Designing a nanobody against an EthD domain-containing protein

A leucine projecting from a helix is the most distinctive residue of this site on an EthD domain-containing protein from a Myxococcales bacterium. The starting nanobody surrounds it with side chains from its framework and from the binding loops CDR2 and CDR3.

Target sequence: MTRLAEIDRLVLWVGSASEANSAGEGSTIASFPRDSALGGSLLTYGTSSGVPRALLESLRLPEQPTLLAVWVPPPEIEPSGLVEAFEAHFQAGLGERNAVTHFIASYAHTGRLATTNTSESLAGLMVALTDCSNPSDVDAFQDWYDEVHAPEALAPGIYATARRFLRTSPATPGSGIRAAEFLALYESKQPGAEAFAEIFSAEHRPPSPLHPSCRVRAVWAFDRL

Starting nanobody: QVKLEESGGGLVQAGGSLRLSCAASGRTSSIYADGWFRQTPGKERELVAAIDWSQLYTHYADSVKGRFTISRDNAKSTVYLQMNSLKPEDTAVYYCAAVLFYEDNLYWGPGTQVTVSS

This is the structural model for those sequences.
Amino acid sequence: MTRLAEIDRLVLWVGSASEANSAGEGSTIASFPRDSALGGSLLTYGTSSGVPRALLESLRLPEQPTLLAVWVPPPEIEPSGLVEAFEAHFQAGLGERNAVTHFIASYAHTGRLATTNTSESLAGLMVALTDCSNPSDVDAFQDWYDEVHAPEALAPGIYATARRFLRTSPATPGSGIRAAEFLALYESKQPGAEAFAEIFSAEHRPPSPLHPSCRVRAVWAFDRL
Amino acid sequence: QVKLEESGGGLVQAGGSLRLSCAASGRTSSIYADGWFRQTPGKERELVAAIDWSQLYTHYADSVKGRFTISRDNAKSTVYLQMNSLKPEDTAVYYCAAVLFYEDNLYWGPGTQVTVSS
């Protein structure tokens, strides 16, 4: 049984279901290929947000991605070509009219943070994408993340696990929803939006300021499908 | 349910400043985003500024960019609108609004009058 808190590498796919097929999140997920000659494990997630797109548009705030997949490749597959392998075997079966791909990136475990995953029923996922804006600060940024930020996020008990990753695939140029240098995955027993609302409440939010070089690119809530 | 209440409105001379506050009570941990709207008689409410729960994303109407700043104090469940360099055309009733997770409607405050004299 694959557990995110114990994996060493992954491919992250982030996308959205077509708006023309408003019931399409379930349909798109059902069309996602689950078998591949390449093997490994595929974990799929849908957005936890209950906020209608019309309300977000009325505030001129950006839409969030609605779908996320994590492929945990088998150990036999070489690190080079992981994104290409995912594209050839998983994304190609998805069909362009059912979903829009925002990005695909490969990641490897980084840092010294460790949590014990003892539950198979982890319904929620928080995804945090960050960059370190000053390359000379990377060691301090990593120490801060592992020793201050993630422990503070875990302390209230809302998230059961956390695991951090560094991007191993090339950066994709442009604007919009895109991969960041660092990825953090937090799993909760509660559904994603519920956990998300709790962690940002006055009672439970991490109290320390972000590291000066931390640039938060995204924080998203998802539900395991 | 959340309840929203604006404060800080009033009469100010052109070129002056005001700071509006919107205090939220109830299920405030479920708020996804906040906005400030304004309305003059006979017109529809127009969006002035918005901010999401994470404070990463903000939006401003073109007519207020550079003069108004929206901010959020998550510890106090309060959203602010700092209004600088006020003009007579900023005169309106200002409404705070919130969008919650798992709900399909905006919550509104009762509004606060801002009057900018020449």
């Amino acid at each position: 049984m694959t557990r995110l808190a114990e994996i060493d590498r992954l491919v992250l796919w982030v996308g959205s279901a077509s708006e023309a097929n408003s019931a399409g999140e379930g349909s798109t997920i059902a069309s996602f290929p689950r078998d591949s000659a390449l093997g490994g494990s595929l974990l799929t997630y849908g957005t936890s947000s209950g906020v209608p797109r019309a309300l977000l548009e009325s505030l001129r705030l950006p839409e969030q991605p609605t779908l996320l997949a994590v492929w945990v490749p088998p150990p036999e597959i070489e690190p080079s070509g992981l994104v290409e392998a995912f594209e050839a075997h998983f994304q190609a079966g998805l069909g362009e009219r059912n979903a829009v791909t925002h990005f695909i990136a490969s990641y490897a475990h980084t840092g010294r943070l460790a949590t014990t995953n003892t539950s198979e029923s982890l319904a929620g996922l928080m995804v945090a994408l960050t960059d370190c804006s000053n390359p000379s600060d990377v060691d301090a940024f990593q120490d801060w993340y592992d020793e201050v930020h993630a422990p503070e996020a875990l302390a209230p008990g809302i998230y059961a696990t956390a695991r951090r990753f560094l991007r191993t695939s090339p950066a994709t140029p442009g604007s919009g929803i895109r991969a960041a240098e660092f990825l953090a995955l937090y799993e909760s027993k509660q559904p994603g939006a519920e956990a998300f609302a709790e962690i940002f409440s006055a009672e439970h939010r991490p109290p320390s300021p972000l590291h000066p070089s931390c640039r938060v690119r995204a924080v998203w809530a998802f539900d395991r499908l | 349910q959340v309840k929203l209440e604006e404060s800080g409105g009033g009469l100010v001379q052109a070129g002056g400043s005001l700071r509006l506050s919107c205090a939220a009570s109830g299920r405030t941990s479920s708020i996804y985003a906040d906005g400030w709207f304004r309305q003059t008689p006979g017109k529809e409410r127009e969006l002035v500024a918005a901010i999401d729960w994470s404070q990463l994303y903000t939006h401003y109407a073109d007519s207020v960019k550079g003069r108004f700043t929206i901010s959020r104090d998550n510890a106090k469940s309060t959203v602010y609108l700092q209004m600088n360099s006020l003009k007579p055309e900023d005169t309106a009733v200002y409404y705070c609004a919130a969008v919650l997770f798992y709900e399909d409607n905006l919550y509104w405050g009762p509004g606060t009058q801002v009057t900018v004299s020449s």

All structures and binding effects here are computed predictions, not experimental findings. Residues are numbered sequentially along each chain, without an antibody numbering scheme. Every mutation is in the binder, and each round modifies the incumbent, the best design so far.

1. Binder Y32 rests against target V51 and L56 and hydrogen-bonds to target Q64, while binder G35 grazes that leucine, target L59. Binder Y57 lies on target P62 and bonds to the backbone of target R217. Is Y32G/G35I/Y57V tolerated without loss of predicted affinity? No, the loss is large. No reliable pose emerges, so new contacts cannot be read. Removing both tyrosine rings probably strips away packing, though isoleucine could also crowd the interface.

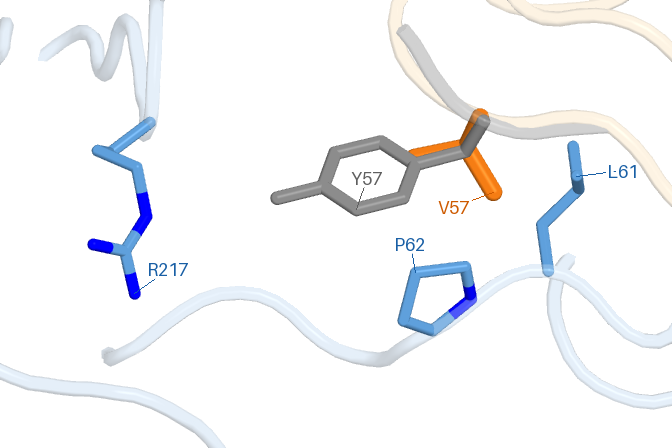
Y57V near target L61, P62 and R217, with the old side chain gray, the new one orange and target residues blue. Throughout, dashed lines are the polar contacts of just the one model drawn; a bond that most other predictions lack is treated as absent in the text.

2. Binder Y57 meets target P62 and R217, binder F101 packs against target A193 and F196, and binder E103 skims target G50, V51, P52 and L55. Does Y57H/F101N/E103D help predicted binding, hurt it, or prove neutral? It is about neutral, and the starting design stays. Histidine keeps target P62 without the backbone bond, asparagine brushes target S49 and V51, and aspartate remains peripheral. The lost contacts may be worth little in this design, unless the mutations offset one another.

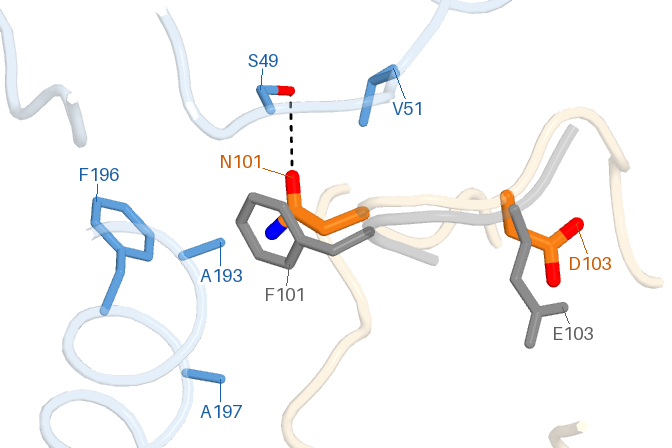
F101N/E103D with target S49, V51, A193 and F196.

3. Binder W53, in CDR2, presses against target F196, F200 and V219. Is W53M a predicted improvement over the incumbent? Yes, and it is carried forward. Methionine keeps both phenylalanines and trades target V219 for A197. Binder Y32, L56 and V99 also gain contacts with target F196, A218 and P52, respectively. A slimmer, flexible hydrophobic side chain may let the surrounding loops settle closer than the rigid tryptophan allows.

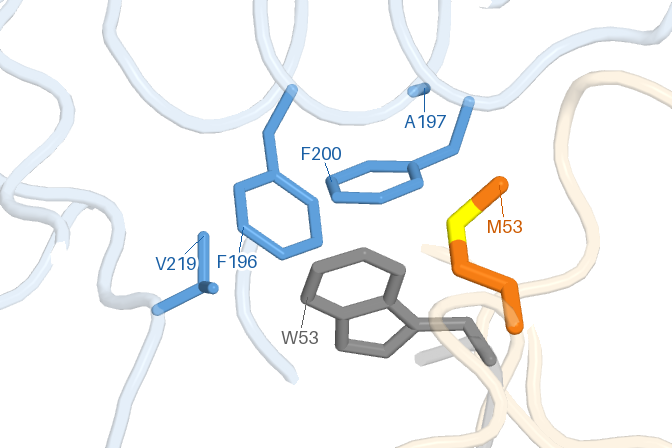
W53M with target F196, A197, F200 and V219.

4. In CDR3, binder L100 lightly touches target P52, and binder E103 skims target P52 and L55. In what direction, if any, would L100I/E103L move predicted binding? Sharply downward, leaving no dependable pose. Such faint contacts do not explain the drop. Branching near the backbone or losing a charge might alter the loop's shape.

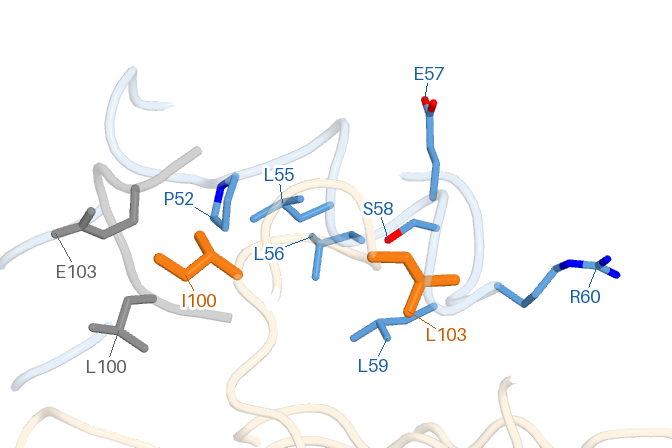
L100I/E103L with target P52, L55, L56 and L59.

5. Binder D52 grazes target L61, binder L56 sits against target V216 and A218, and binder V99 nestles among target P52, L55 and L59. Can the incumbent take D52E/L56D/V99Y without losing predicted affinity? No, it loses a great deal, and the variant cannot be placed with confidence. Aspartate brings charge to a nonpolar patch and tyrosine adds bulk beside the target helix, so either could be responsible.

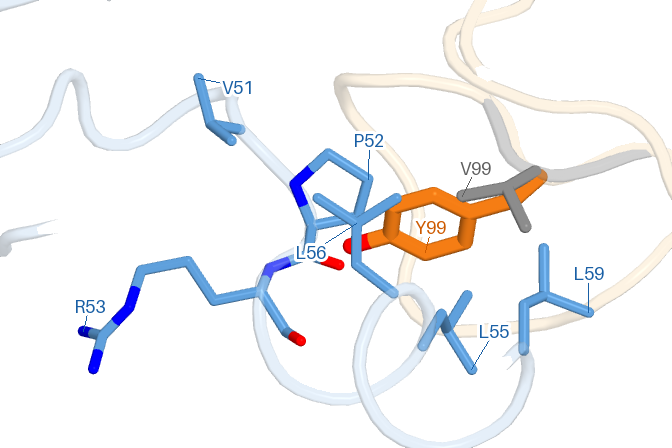
V99Y with target V51, P52, L55 and L59.

6. Binder S29 only brushes target A197, as binder E103 does target P52 and L55, and binder D104 target L55. How does S29T/E103R/D104G rate: helpful, harmful or neutral? It hurts predicted binding. The new residues remain marginal. Binder F101 exchanges target A197 for S49, binder Y32 loses target F196, and binder V99 loses target P52. Reversing a charge and introducing flexible glycine may shift CDR3 and disturb its neighbors.

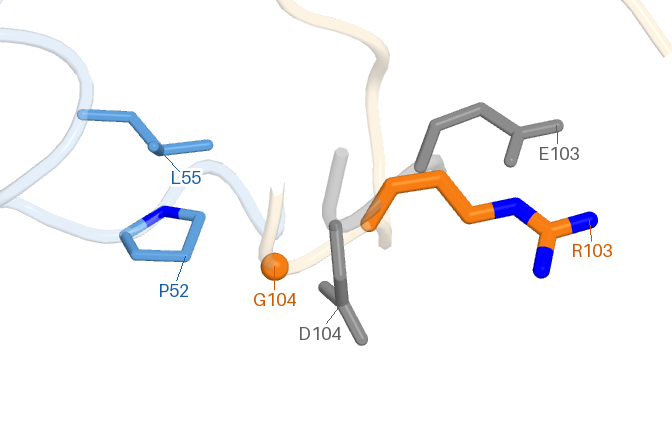
E103R/D104G beside target P52 and L55.

7. Binder A50 fits against target L59 and L61. Binder D52 and T58 both graze target L61, the latter also reaching target P62. Is A50L/D52I/T58P expected to bind better than the incumbent? No, it is a large step backward, with no trustworthy pose. The bulkier side chains may crowd the target leucines, or proline may distort the binder's backbone.

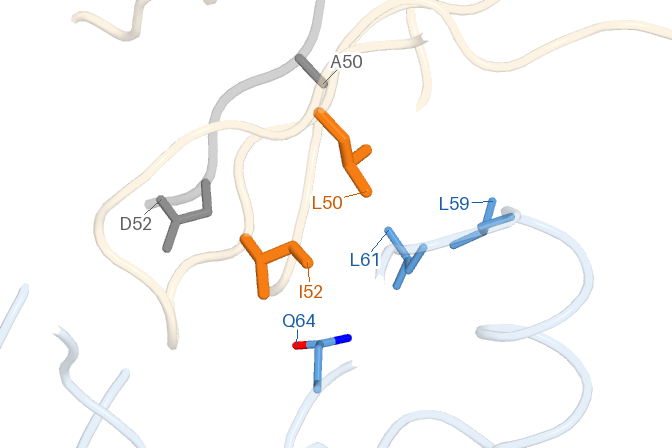
A50L/D52I with target L59, L61 and Q64.

8. Binder A33 lies at the edge of target L56, L59 and L61, and binder L56 contacts target V216 and A218. Binder Y102 leans on target G50, their backbones hydrogen-bonded. Which way, if at all, would A33N/L56T/Y102F shift predicted binding? Far downward. Without a credible pose the cause is uncertain, but placing polar asparagine and threonine beside hydrophobic surfaces could cost them water contacts with little in return.

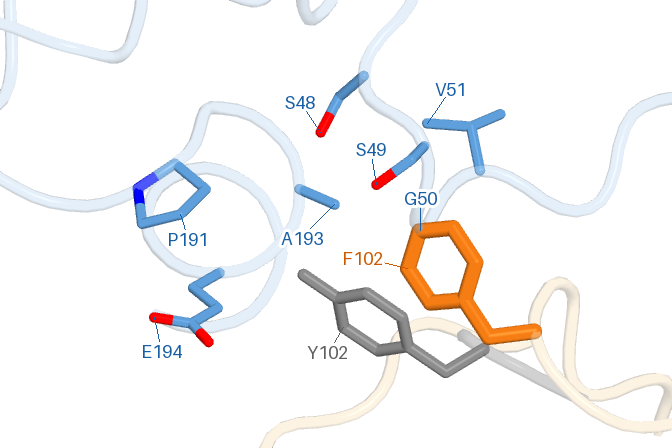
Y102F with target S49, G50, A193 and E194.

9. Binder Y32, in CDR1, now packs against target V51, P52, L56 and F196 and hydrogen-bonds to target Q64. Is Y32F tolerated with predicted affinity intact? No, affinity is predicted to fall. Phenylalanine retains only target V51 and L56, and binder V99 loses target P52. Since only a hydroxyl is removed, that group probably helps seat the ring in this design.

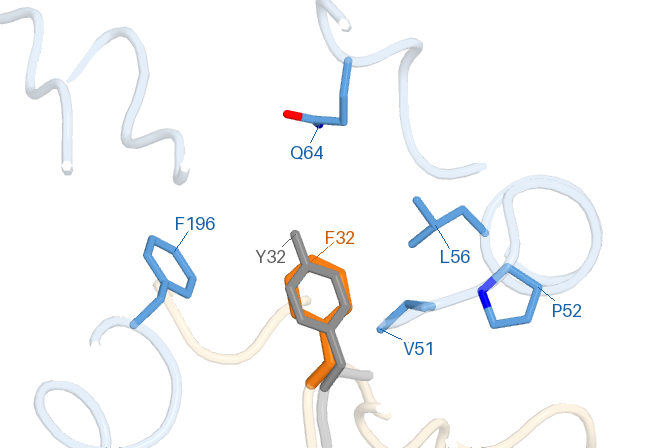
Y32F with target V51, P52, L56, Q64 and F196.

10. Binder V99 contacts target P52, L55 and L59, while binder F101 covers target V51, A193 and A197. Does V99A/F101L help, hurt or make no difference? It helps predicted binding greatly and becomes the incumbent. Alanine rests on target L55, and leucine on target A193 and E194. Binder Y32, S54 and Y102 gain target A193, F196 and S49, respectively, although binder M53 loses target F196. Smaller CDR3 side chains may allow a better overall fit, but neither mutation can be credited alone.

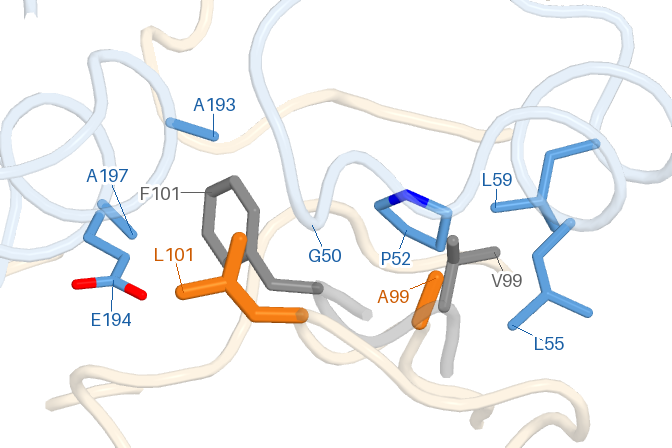
V99A/F101L with target P52, L55, L59, A193 and E194.

11. Binder S54 lies against target F196 and F200, while binder I51 skims target L61 and binder T58 skims target L61 and P62. Does I51T/S54N/T58L improve on the incumbent's predicted binding? No, it is a major setback. Threonine still grazes target L61, asparagine keeps only target F200, and leucine finds no steady partner. Binder L101 gains target G50, but binder Y32 loses target A193 and binder Y57 loses hydrogen bonds to target V219 and W220. The mutations may change how CDR2 sits against the target strand.

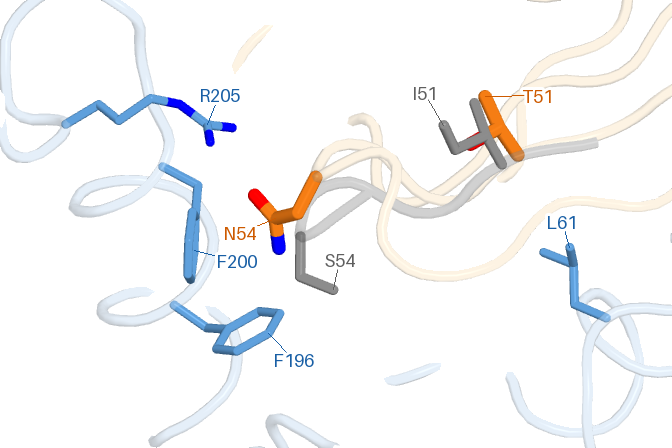
I51T/S54N with target L61, F196, F200 and R205.

12. Binder M53 touches target F200. Binder Y57 packs against target P62 and Q64 and hydrogen-bonds to target Q64, W220 and the V219 backbone. In what direction, if any, would M53W/Y57M move predicted binding? Steeply downward. Tryptophan contacts target F200 and S201 and bonds to the target backbone at A197 and F200, but methionine keeps only target P62. Binder Y32 loses target A193, binder L56 loses target A218, and binder H59 loses its bond to the target R60 backbone. Restored bulk at 53 and the missing ring at 57 may both contribute.

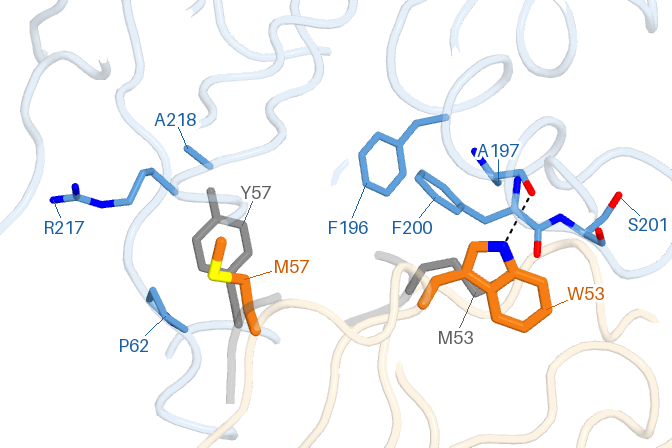
M53W/Y57M with target P62, A197, F200 and S201.

13. Binder D34 brushes target L59, and binder Y57 engages target P62, Q64, V219 and W220. Is D34S/Y57H tolerated without loss of predicted affinity? No, the loss is severe. Serine still brushes target L59, while histidine holds only target P62. Binder M53 regains target F196, but binder Y32 loses target A193 and binder H59 its bond to target R60. Y57H was part of a neutral variant in round 2, so either position 57 matters more in this incumbent or D34S does the damage.

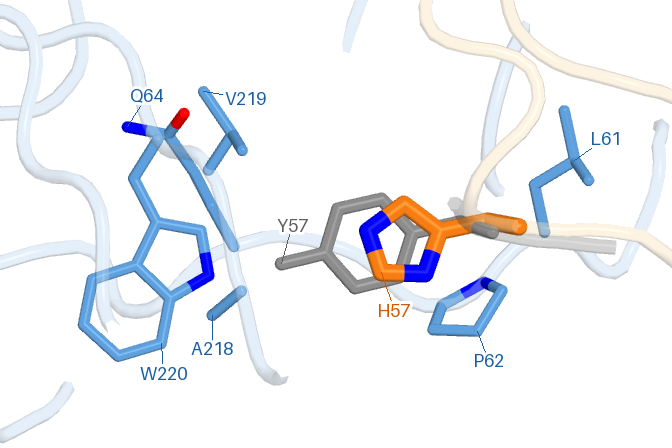
Y57H with target P62, Q64, V219 and W220.

14. Binder L56 meets target V216 and A218, binder Y57 engages target P62, Q64, V219 and W220, and binder N105 grazes target L55. Is L56Y/Y57F/N105M helpful, harmful or neutral? It helps predicted binding and is carried forward. The new tyrosine spans target F200, L210, V216 and V219, phenylalanine lies along target P62, R217, A218 and V219, and methionine stays peripheral. Binder S54 gains a backbone hydrogen bond to target R205, and binder N74 reaches target A202. Broader aromatic packing plausibly outweighs the losses, which include the hydrogen bonds of binder Y57 and H59, though no mutation is tested alone.

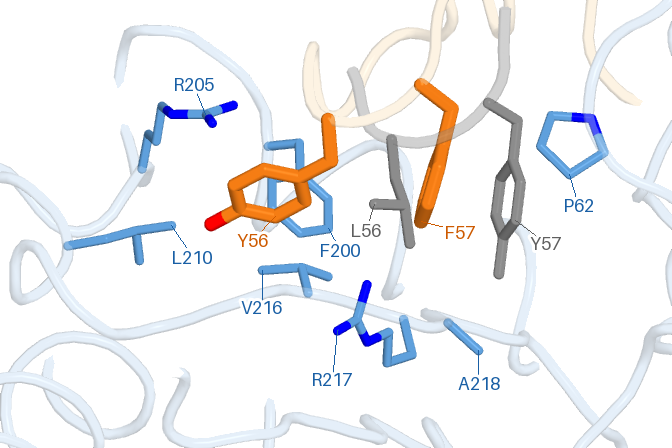
L56Y/Y57F with target P62, F200, L210, V216 and R217.

15. Binder L101 now rests on target A193. Is L101R a predicted improvement over the incumbent? No, it is on par, so leucine stays. Arginine keeps target A193 and adds S49. Binder Y32 trades packing with target P52 and F196 for a bond to target Q64, and binder M53 moves from target F200 to F196. Arginine's hydrocarbon stem may stand in for leucine while its charge stays in water.

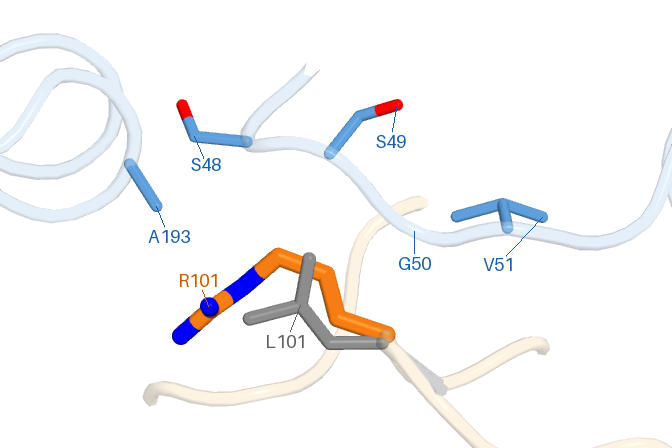
L101R with target S49, G50, V51 and A193.

16. Binder Y56 sits among target F200, L210, V216 and V219, and binder E103 skims target P52 and L55. Where, if anywhere, would Y56Q/E103V take predicted binding? A long way down. Glutamine keeps only target V216, and valine makes just glancing contacts. Binder S54, A99 and Y102 lose target R205, L55 and S49, respectively. Glutamine probably covers the hydrophobic patch poorly, consistent with the aspartate and threonine variants at 56, although E103V may share the blame.

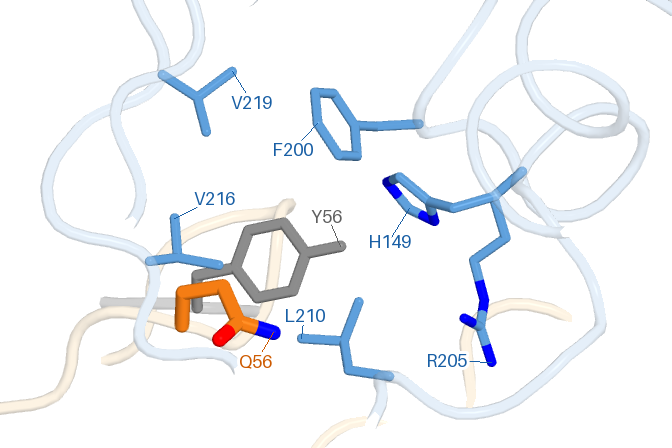
Y56Q with target F200, R205, L210, V216 and V219.

17. Binder A50 still fits against target L59 and L61. Is A50G tolerated without loss of predicted affinity? Yes, with essentially no change, and the incumbent stays. Glycine only grazes the two leucines, which suggests that alanine's methyl group contributes little.

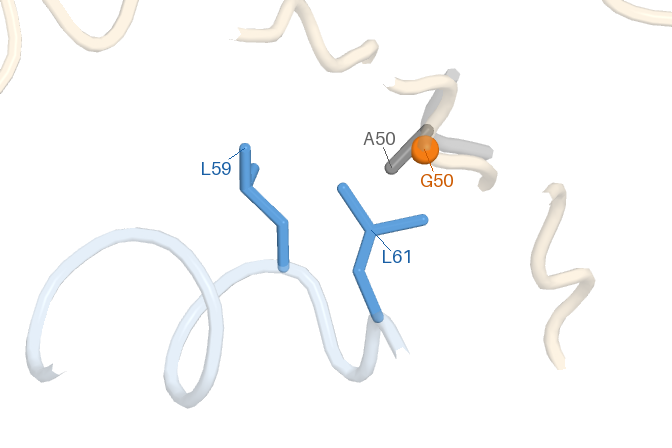
A50G beside target L59 and L61.

The best design overall comes from round 14 and carries W53M/L56Y/Y57F/V99A/F101L/N105M. It is predicted to bind far better than the starting nanobody, with a confidently modelled interface.

Final nanobody: QVKLEESGGGLVQAGGSLRLSCAASGRTSSIYADGWFRQTPGKERELVAAIDMSQYFTHYADSVKGRFTISRDNAKSTVYLQMNSLKPEDTAVYYCAAALLYEDMLYWGPGTQVTVSS

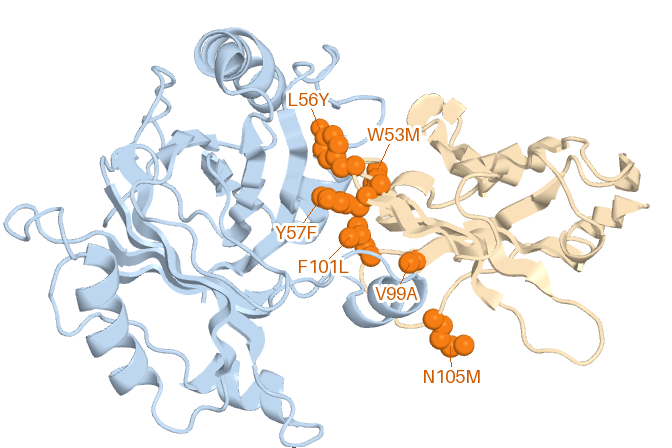
The whole final complex, with the target pale blue, the binder pale orange and side chains that differ from the start as orange spheres.

The predictions favor a binder that covers two largely hydrophobic areas. Around target L55, L59 and L61, binder F37, L47, A50, A99 and L106 supply the packing, with small side chains preferred at 50 and 99. Across target F200, L210, V216 and V219, the favored CDR2 has flexible methionine at 53, serine at 54 and aromatic rings at 56 and 57. Binder Y32 bridges the two areas and fares better as tyrosine than as phenylalanine. Binder Y102 adds hydrogen bonds to target G50 and E194, while neighboring position 101 accepts leucine or arginine.

The predictions disfavor tryptophan at binder position 53. Less certainly, because the mutations come in groups, they also argue against bulk at 50 or 99, nonaromatic polar residues at 56, loss of the ring at 57 and hydrophobic replacements at 103.